# Substitutions in a nanobody against a RidA family protein

The target was a RidA family protein from Pseudomonadota.

Target sequence: MSTAATAQGTLLFVAGQVPMRAGKPNGEDITTQTHAVIDMIRNILVRHGCSLSDIVKTTIWLTDARDYPAFNSAYAAHFCTDAPARSTVISQLIAPVKIEMEAIAVLPNSP

Starting nanobody, numbered sequentially along the chain: QVQLVESGGGLVQAGGSLRLSCTASGRFSGFDYTAWFRQAPGKEREFLATVSESGGSTYYMDSVKGRFTISRDKGKNTVYLQMDSLKPEDTAVYYCTAPDRRDPSVVYWGQGTQVTVSS

Every structure and effect on binding described here was computed by a predictive model rather than measured.

## Aspartate 32 to tyrosine, threonine 50 to valine, serine 105 to glycine

This candidate was predicted to bind more weakly than its parent, the starting design, which was kept. Of the three binder residues, only Thr50 in CDR2 had made steady contact, against target His35. The model could not place the candidate reliably, leaving the cause open.

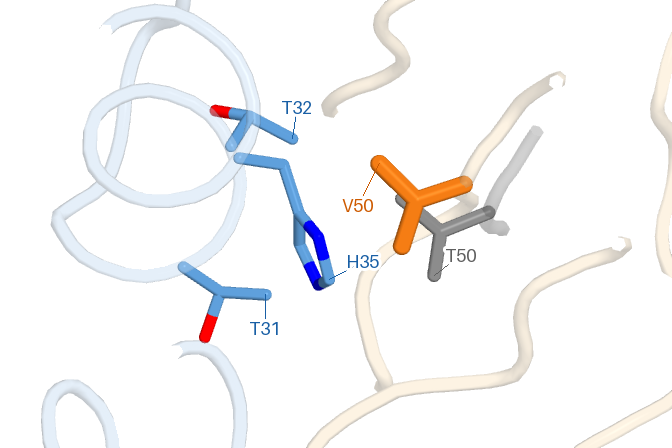
Threonine 50 to valine near target Thr31, Thr32 and His35, with the old side chain gray, the new one orange and target residues blue. The close-ups each come from a single predicted structure, whose polar contacts are dashed; the text goes by what most predictions agree on, which may be fewer bonds.

## Aspartate 32 to tyrosine

Alone, this CDR1 substitution was predicted to diminish binding greatly, and it was dropped. Binder Asp32 had no steady partner to lose. The bulkier ring may have fitted this parent poorly, but no dependable complex emerged to show how.

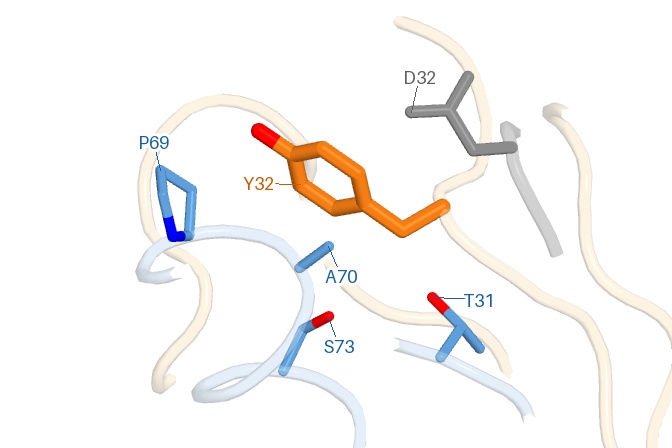
Aspartate 32 to tyrosine, with target Thr31, Pro69, Ala70 and Ser73.

## Tyrosine 33 to glutamate, proline 99 to glycine, valine 107 to tyrosine

Predicted affinity fell steeply, and the parent stood. Binder Tyr33 had hydrogen-bonded to target Asp29 and rested against Thr31 and Thr32, while binder Pro99 met target Ser73 and binder Val107 had no regular contact. Glutamate might repel the target aspartate and glycine might loosen CDR3, though the candidate's placement was too uncertain to tell.

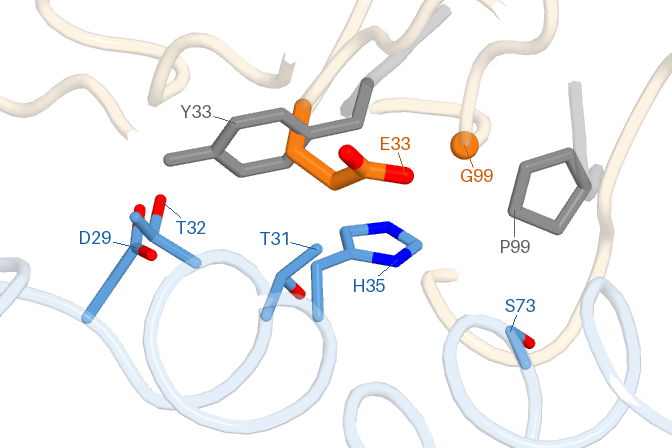
Tyrosine 33 to glutamate and proline 99 to glycine, with target Asp29, Thr31, Thr32, His35 and Ser73.

## Glycine 55 to serine, proline 99 to arginine, proline 104 to leucine

The candidate underperformed badly in silico and was discarded. Binder Gly55 had made no steady contact, but both CDR3 prolines had engaged target Ser73, and Pro104 also lay against target Pro69. No trustworthy pose resulted, perhaps because the loop lost two rigid residues.

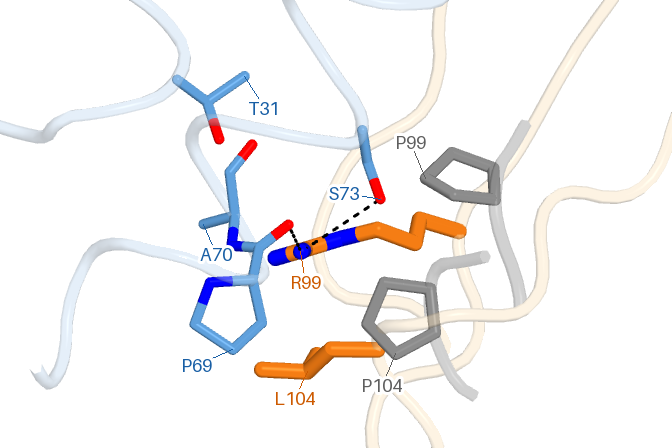
Proline 99 to arginine and proline 104 to leucine, with target Thr31, Pro69, Ala70 and Ser73.

## Threonine 50 to valine

This substitution was predicted to weaken binding and was not kept. Valine, shaped like threonine but lacking its hydroxyl, still touched target His35. Binder Tyr33, however, left target Asp29 and Thr32 for His35 and Ser73, trading its hydrogen bond to Asp29 for one to the Ser73 backbone. That exchange may have been unfavorable.

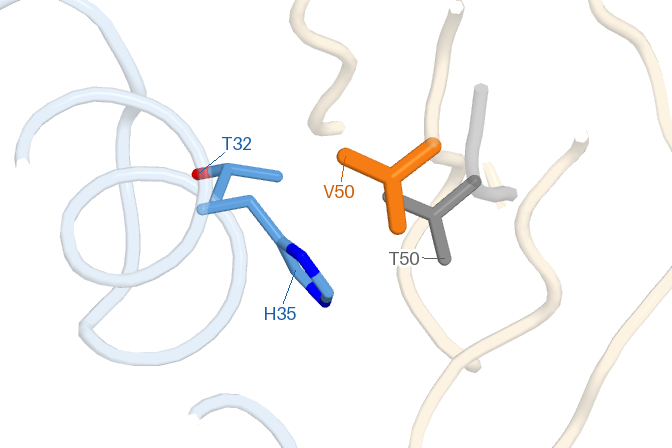
Threonine 50 to valine, with target Thr32 and His35.

## Tyrosine 33 to arginine, serine 57 to glycine, proline 104 to alanine

The candidate was predicted to bind far more weakly, so the parent remained. Binder Ser57 had only grazed the target, whereas Tyr33 and Pro104 had each supplied packing and a hydrogen bond. Arginine could in principle pair with target Asp29, but the model found no convincing arrangement.

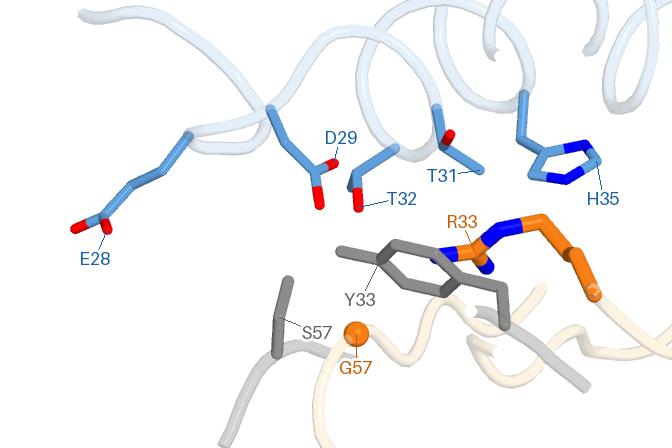
Tyrosine 33 to arginine and serine 57 to glycine, with target Glu28, Asp29, Thr31, Thr32 and His35.

## Threonine 50 to valine, glycine 55 to lysine, serine 105 to glycine

Predicted affinity rose sharply, and this candidate became the parent. Binder Val50 stayed against target His35, and binder Tyr33 shifted as it had with valine alone. In CDR2, the new Lys55 reached target Glu28, bringing positive charge to an acidic loop, while Gly105 in CDR3 brushed target Asn72 and Ala76. Since valine alone had underperformed, the gain presumably needed one or both of its companions.

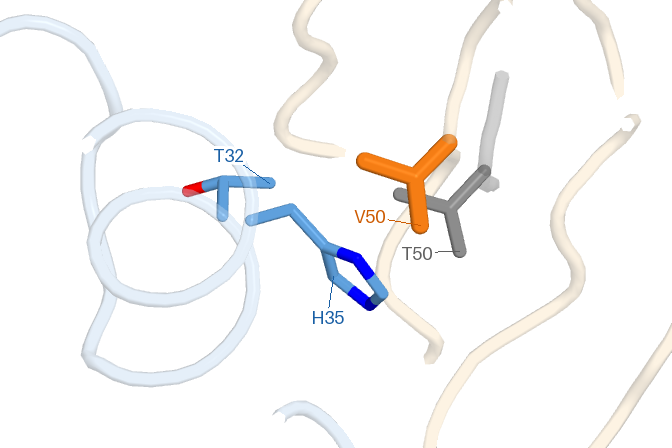
Threonine 50 to valine, with target Thr32 and His35.

## Aspartate 32 to tyrosine

On the new parent, this substitution was predicted to boost binding, and it was carried forward. The aspartate had only skimmed target Ala70 and Ser73; the ring settled against both and against Pro69, although binder Pro104 stopped packing against Ser73. An aromatic face plausibly suited this largely nonpolar patch. Given the opposite result in the starting design, the benefit evidently depended on the preceding substitutions.

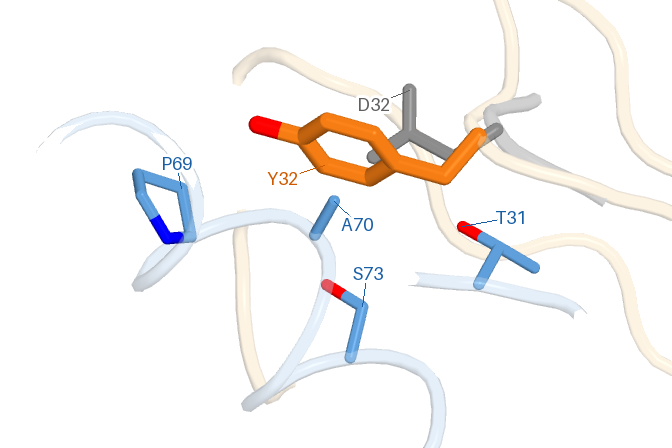
Aspartate 32 to tyrosine, with target Thr31, Pro69, Ala70 and Ser73.

## Tyrosine 33 to glycine, serine 54 to aspartate, aspartate 100 to serine

The candidate outperformed its parent in silico and replaced it. Binder position 33 gave up its contacts with target Thr31, His35, Ser73 and Ala74, and position 54 lost a hydrogen bond to target Asp29. In return, binder Ser100 lightly touched target Ser73, and binder Val50 gained target Thr32. Removing the ring may have let the surfaces settle together, but the contacts did not clearly explain the gain.

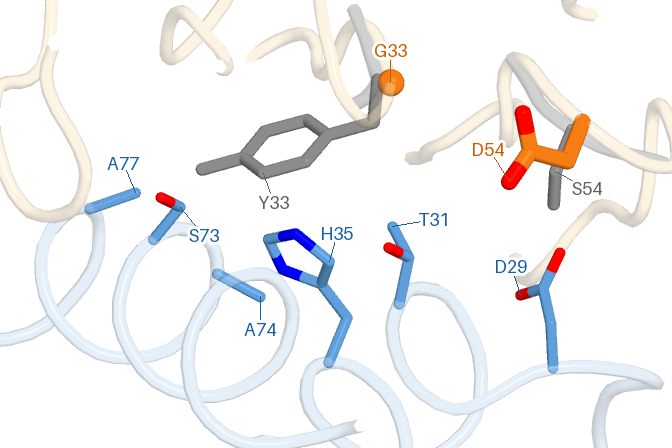
Tyrosine 33 to glycine and serine 54 to aspartate, with target Asp29, Thr31, His35, Ser73, Ala74 and Ala77.

## Valine 50 to isoleucine, proline 99 to isoleucine, glycine 105 to leucine

Together these were predicted to weaken binding severely, and none was kept. In the parent, Val50 fitted against target Thr32 and His35, Pro99 met target Ser73, and the Gly105 backbone hydrogen-bonded to that serine. Larger side chains may have crowded these sites, although no reliable pose showed it.

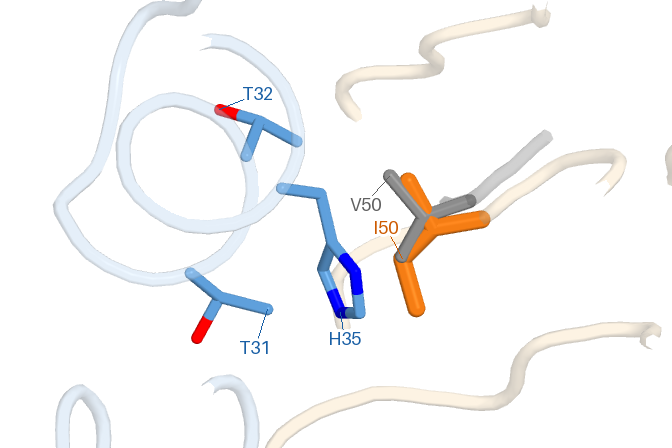
Valine 50 to isoleucine, with target Thr31, Thr32 and His35.

## Valine 50 to threonine, proline 104 to arginine, valine 107 to leucine

Predicted affinity fell a long way, leaving the parent in place. Binder Thr50 kept valine's partners, but Arg104 scarcely reached target Pro69, and Leu107 traded target Ala76 for Ser73 while holding Ala77. Binder Tyr32 also lost target Pro69 and Ser73, suggesting disrupted packing along that helix.

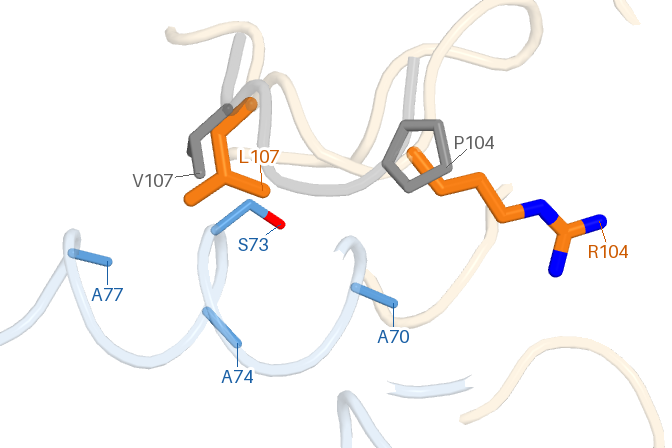
Valine 107 to leucine and proline 104 to arginine, with target Ala70, Ser73, Ala74 and Ala77 and the old binder overlaid on the new pose.

## Tyrosine 32 to valine, tyrosine 59 to phenylalanine, proline 99 to leucine

This candidate was predicted to bind much more weakly and was set aside. Binder Val32 retained only target Ala70. In CDR2, Phe59 preserved the ring's packing but lacked the hydroxyl that had bonded to target Asp39, and nearby Ser57 lost its bond to target Thr32. These losses apparently outweighed binder Leu99's added contact with target Ala74.

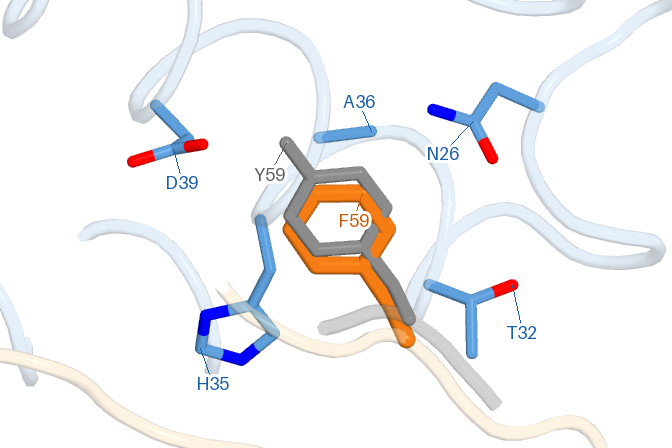
Tyrosine 59 to phenylalanine, with target Asn26, Thr32, His35, Ala36 and Asp39.

## Valine 50 to threonine, proline 99 to leucine, proline 104 to leucine

The combination underperformed in silico and was not adopted. Binder Thr50 kept the same neighbors and Leu99 added target Ala74, but Leu104 only grazed target Tyr68, Pro69 and Asn72. Binder Tyr32 and Gly105 both lost target Ser73, while the binder's Ser100 backbone bonded to it. The prolines may have been holding CDR3 in a more favorable shape.

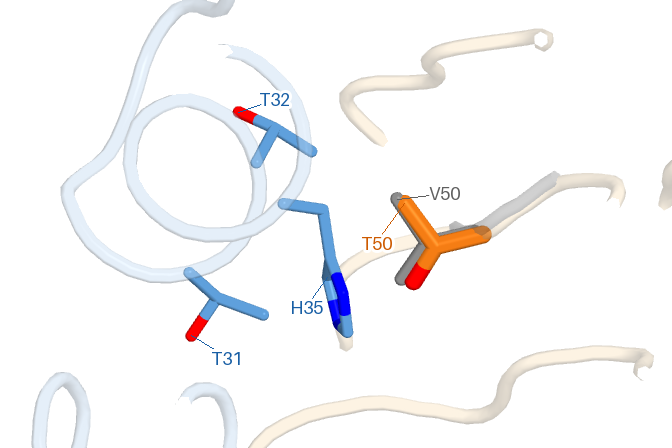
Valine 50 to threonine, with target Thr31, Thr32 and His35.

## Tyrosine 32 to arginine, serine 52 to methionine, tyrosine 59 to glycine

These substitutions were predicted to diminish binding drastically, and the parent was retained. They removed two well-packed rings, along with the hydroxyls through which binder Ser52 and Tyr59 bonded to target Asp29 and Asp39, respectively. The model could not confidently position the candidate, and the individual costs remained unknown.

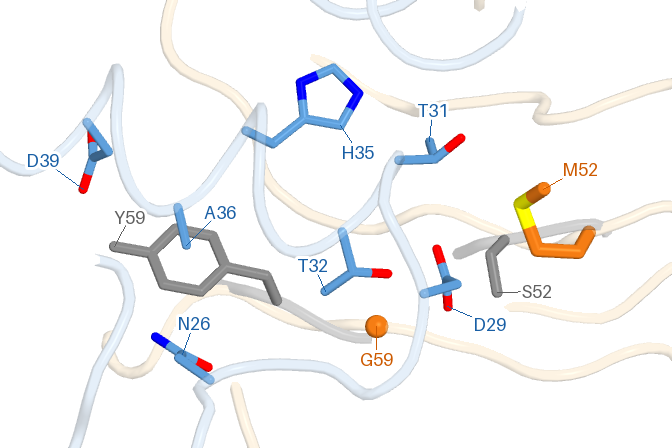
Tyrosine 59 to glycine and serine 52 to methionine, with target Asn26, Asp29, Thr31, Thr32, His35, Ala36 and Asp39.

## Tyrosine 32 to aspartate, serine 52 to asparagine, lysine 55 to serine

Predicted affinity fell, and the candidate was dropped. Binder Asn52 and Ser55 both hydrogen-bonded to target Asp29, but position 52 no longer met target Thr31, position 55 left target Glu28, and binder Asp32 made no steady contact. The extra polar bond seemingly did not repay the lost ring and positive charge.

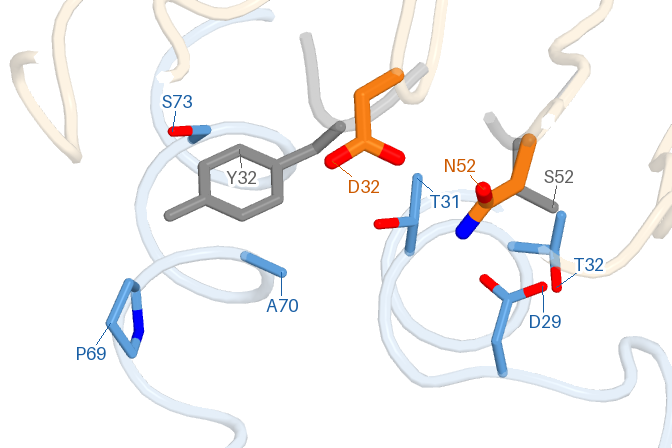
Serine 52 to asparagine and tyrosine 32 to aspartate, with target Asp29, Thr31, Thr32, Pro69, Ala70 and Ser73.

## Serine 57 to leucine

This CDR2 substitution was predicted to weaken binding greatly and was rejected. Serine had hydrogen-bonded to the target's Glu28 backbone and to Thr32; leucine merely lay against Glu28 and Asp29. Binder Lys55 also lost target Glu28, and binder Gly105 its bond to target Ser73. A bulky hydrophobe appeared ill suited to this polar site.

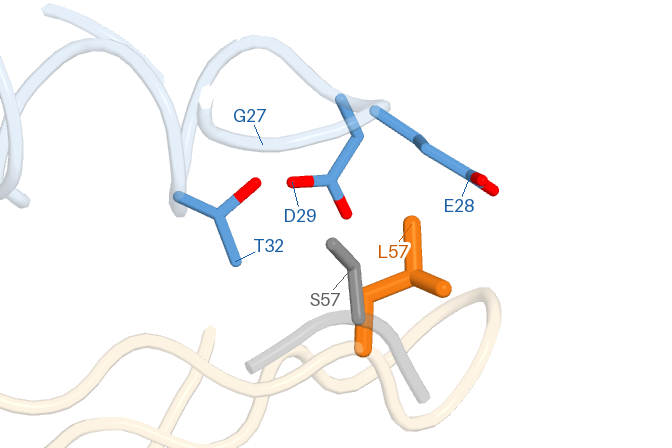
Serine 57 to leucine, with target Gly27, Glu28, Asp29 and Thr32.

## Glycine 105 to threonine

The candidate was predicted to bind more weakly, and the parent was kept. Glycine's backbone hydrogen bond to target Ser73 disappeared, and threonine only brushed target Asn72. A branched side chain probably hindered CDR3's close approach to the helix.

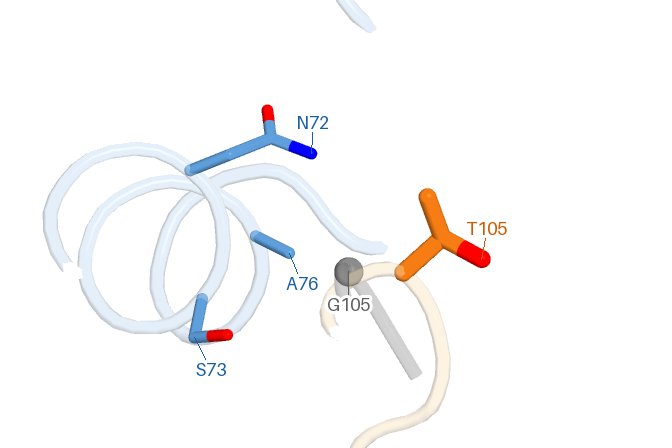
Glycine 105 to threonine, with target Asn72, Ser73 and Ala76.

## What the predictions favor

The best design carried Tyr32, Gly33, Val50, Asp54, Lys55, Ser100 and Gly105. Its interface was modelled with confidence, and it was predicted to bind far more tightly than the start.

Final sequence: QVQLVESGGGLVQAGGSLRLSCTASGRFSGFYGTAWFRQAPGKEREFLAVVSEDKGSTYYMDSVKGRFTISRDKGKNTVYLQMDSLKPEDTAVYYCTAPSRRDPGVVYWGQGTQVTVSS

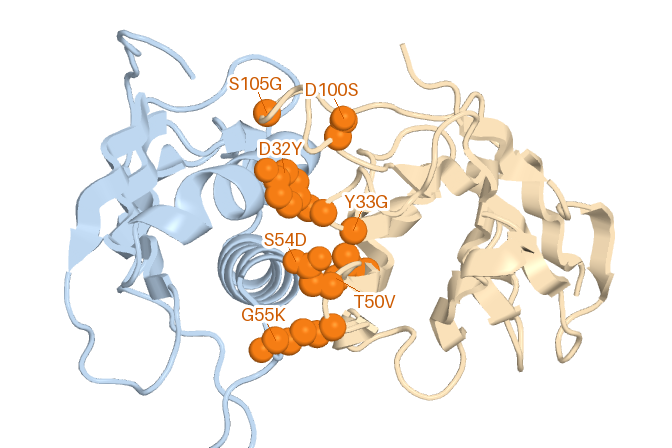
The final complex, with the target pale blue, the binder pale orange and side chains differing from the start as orange spheres.

Along the target's acidic loop and adjoining helix, the predictions favored small hydrogen-bonding residues at binder positions 52 and 57, most clearly Ser57. The best design also set Lys55 beside target Glu28, compact Val50 against target Thr32 and His35, and Tyr59's hydroxyl on target Asp39.

Against the target helix from Pro69 to Ala77, they favored an aromatic ring at binder position 32, provided Val50, Lys55 and Gly105 were in place, along with prolines at 99 and 104, glycine at 105 and valine at 107. Framework contacts went untested: binder Phe37, Phe47 and Trp109 supplied packing, Glu44 bonded to target Ser51 and Ser53, and Asp62 paired with target Arg21.

The predictions argued against hydrophobic bulk at binder position 57 and a branched side chain at 105. Replacing Tyr59 or either CDR3 proline also looked unfavorable, although that evidence came only from combined substitutions.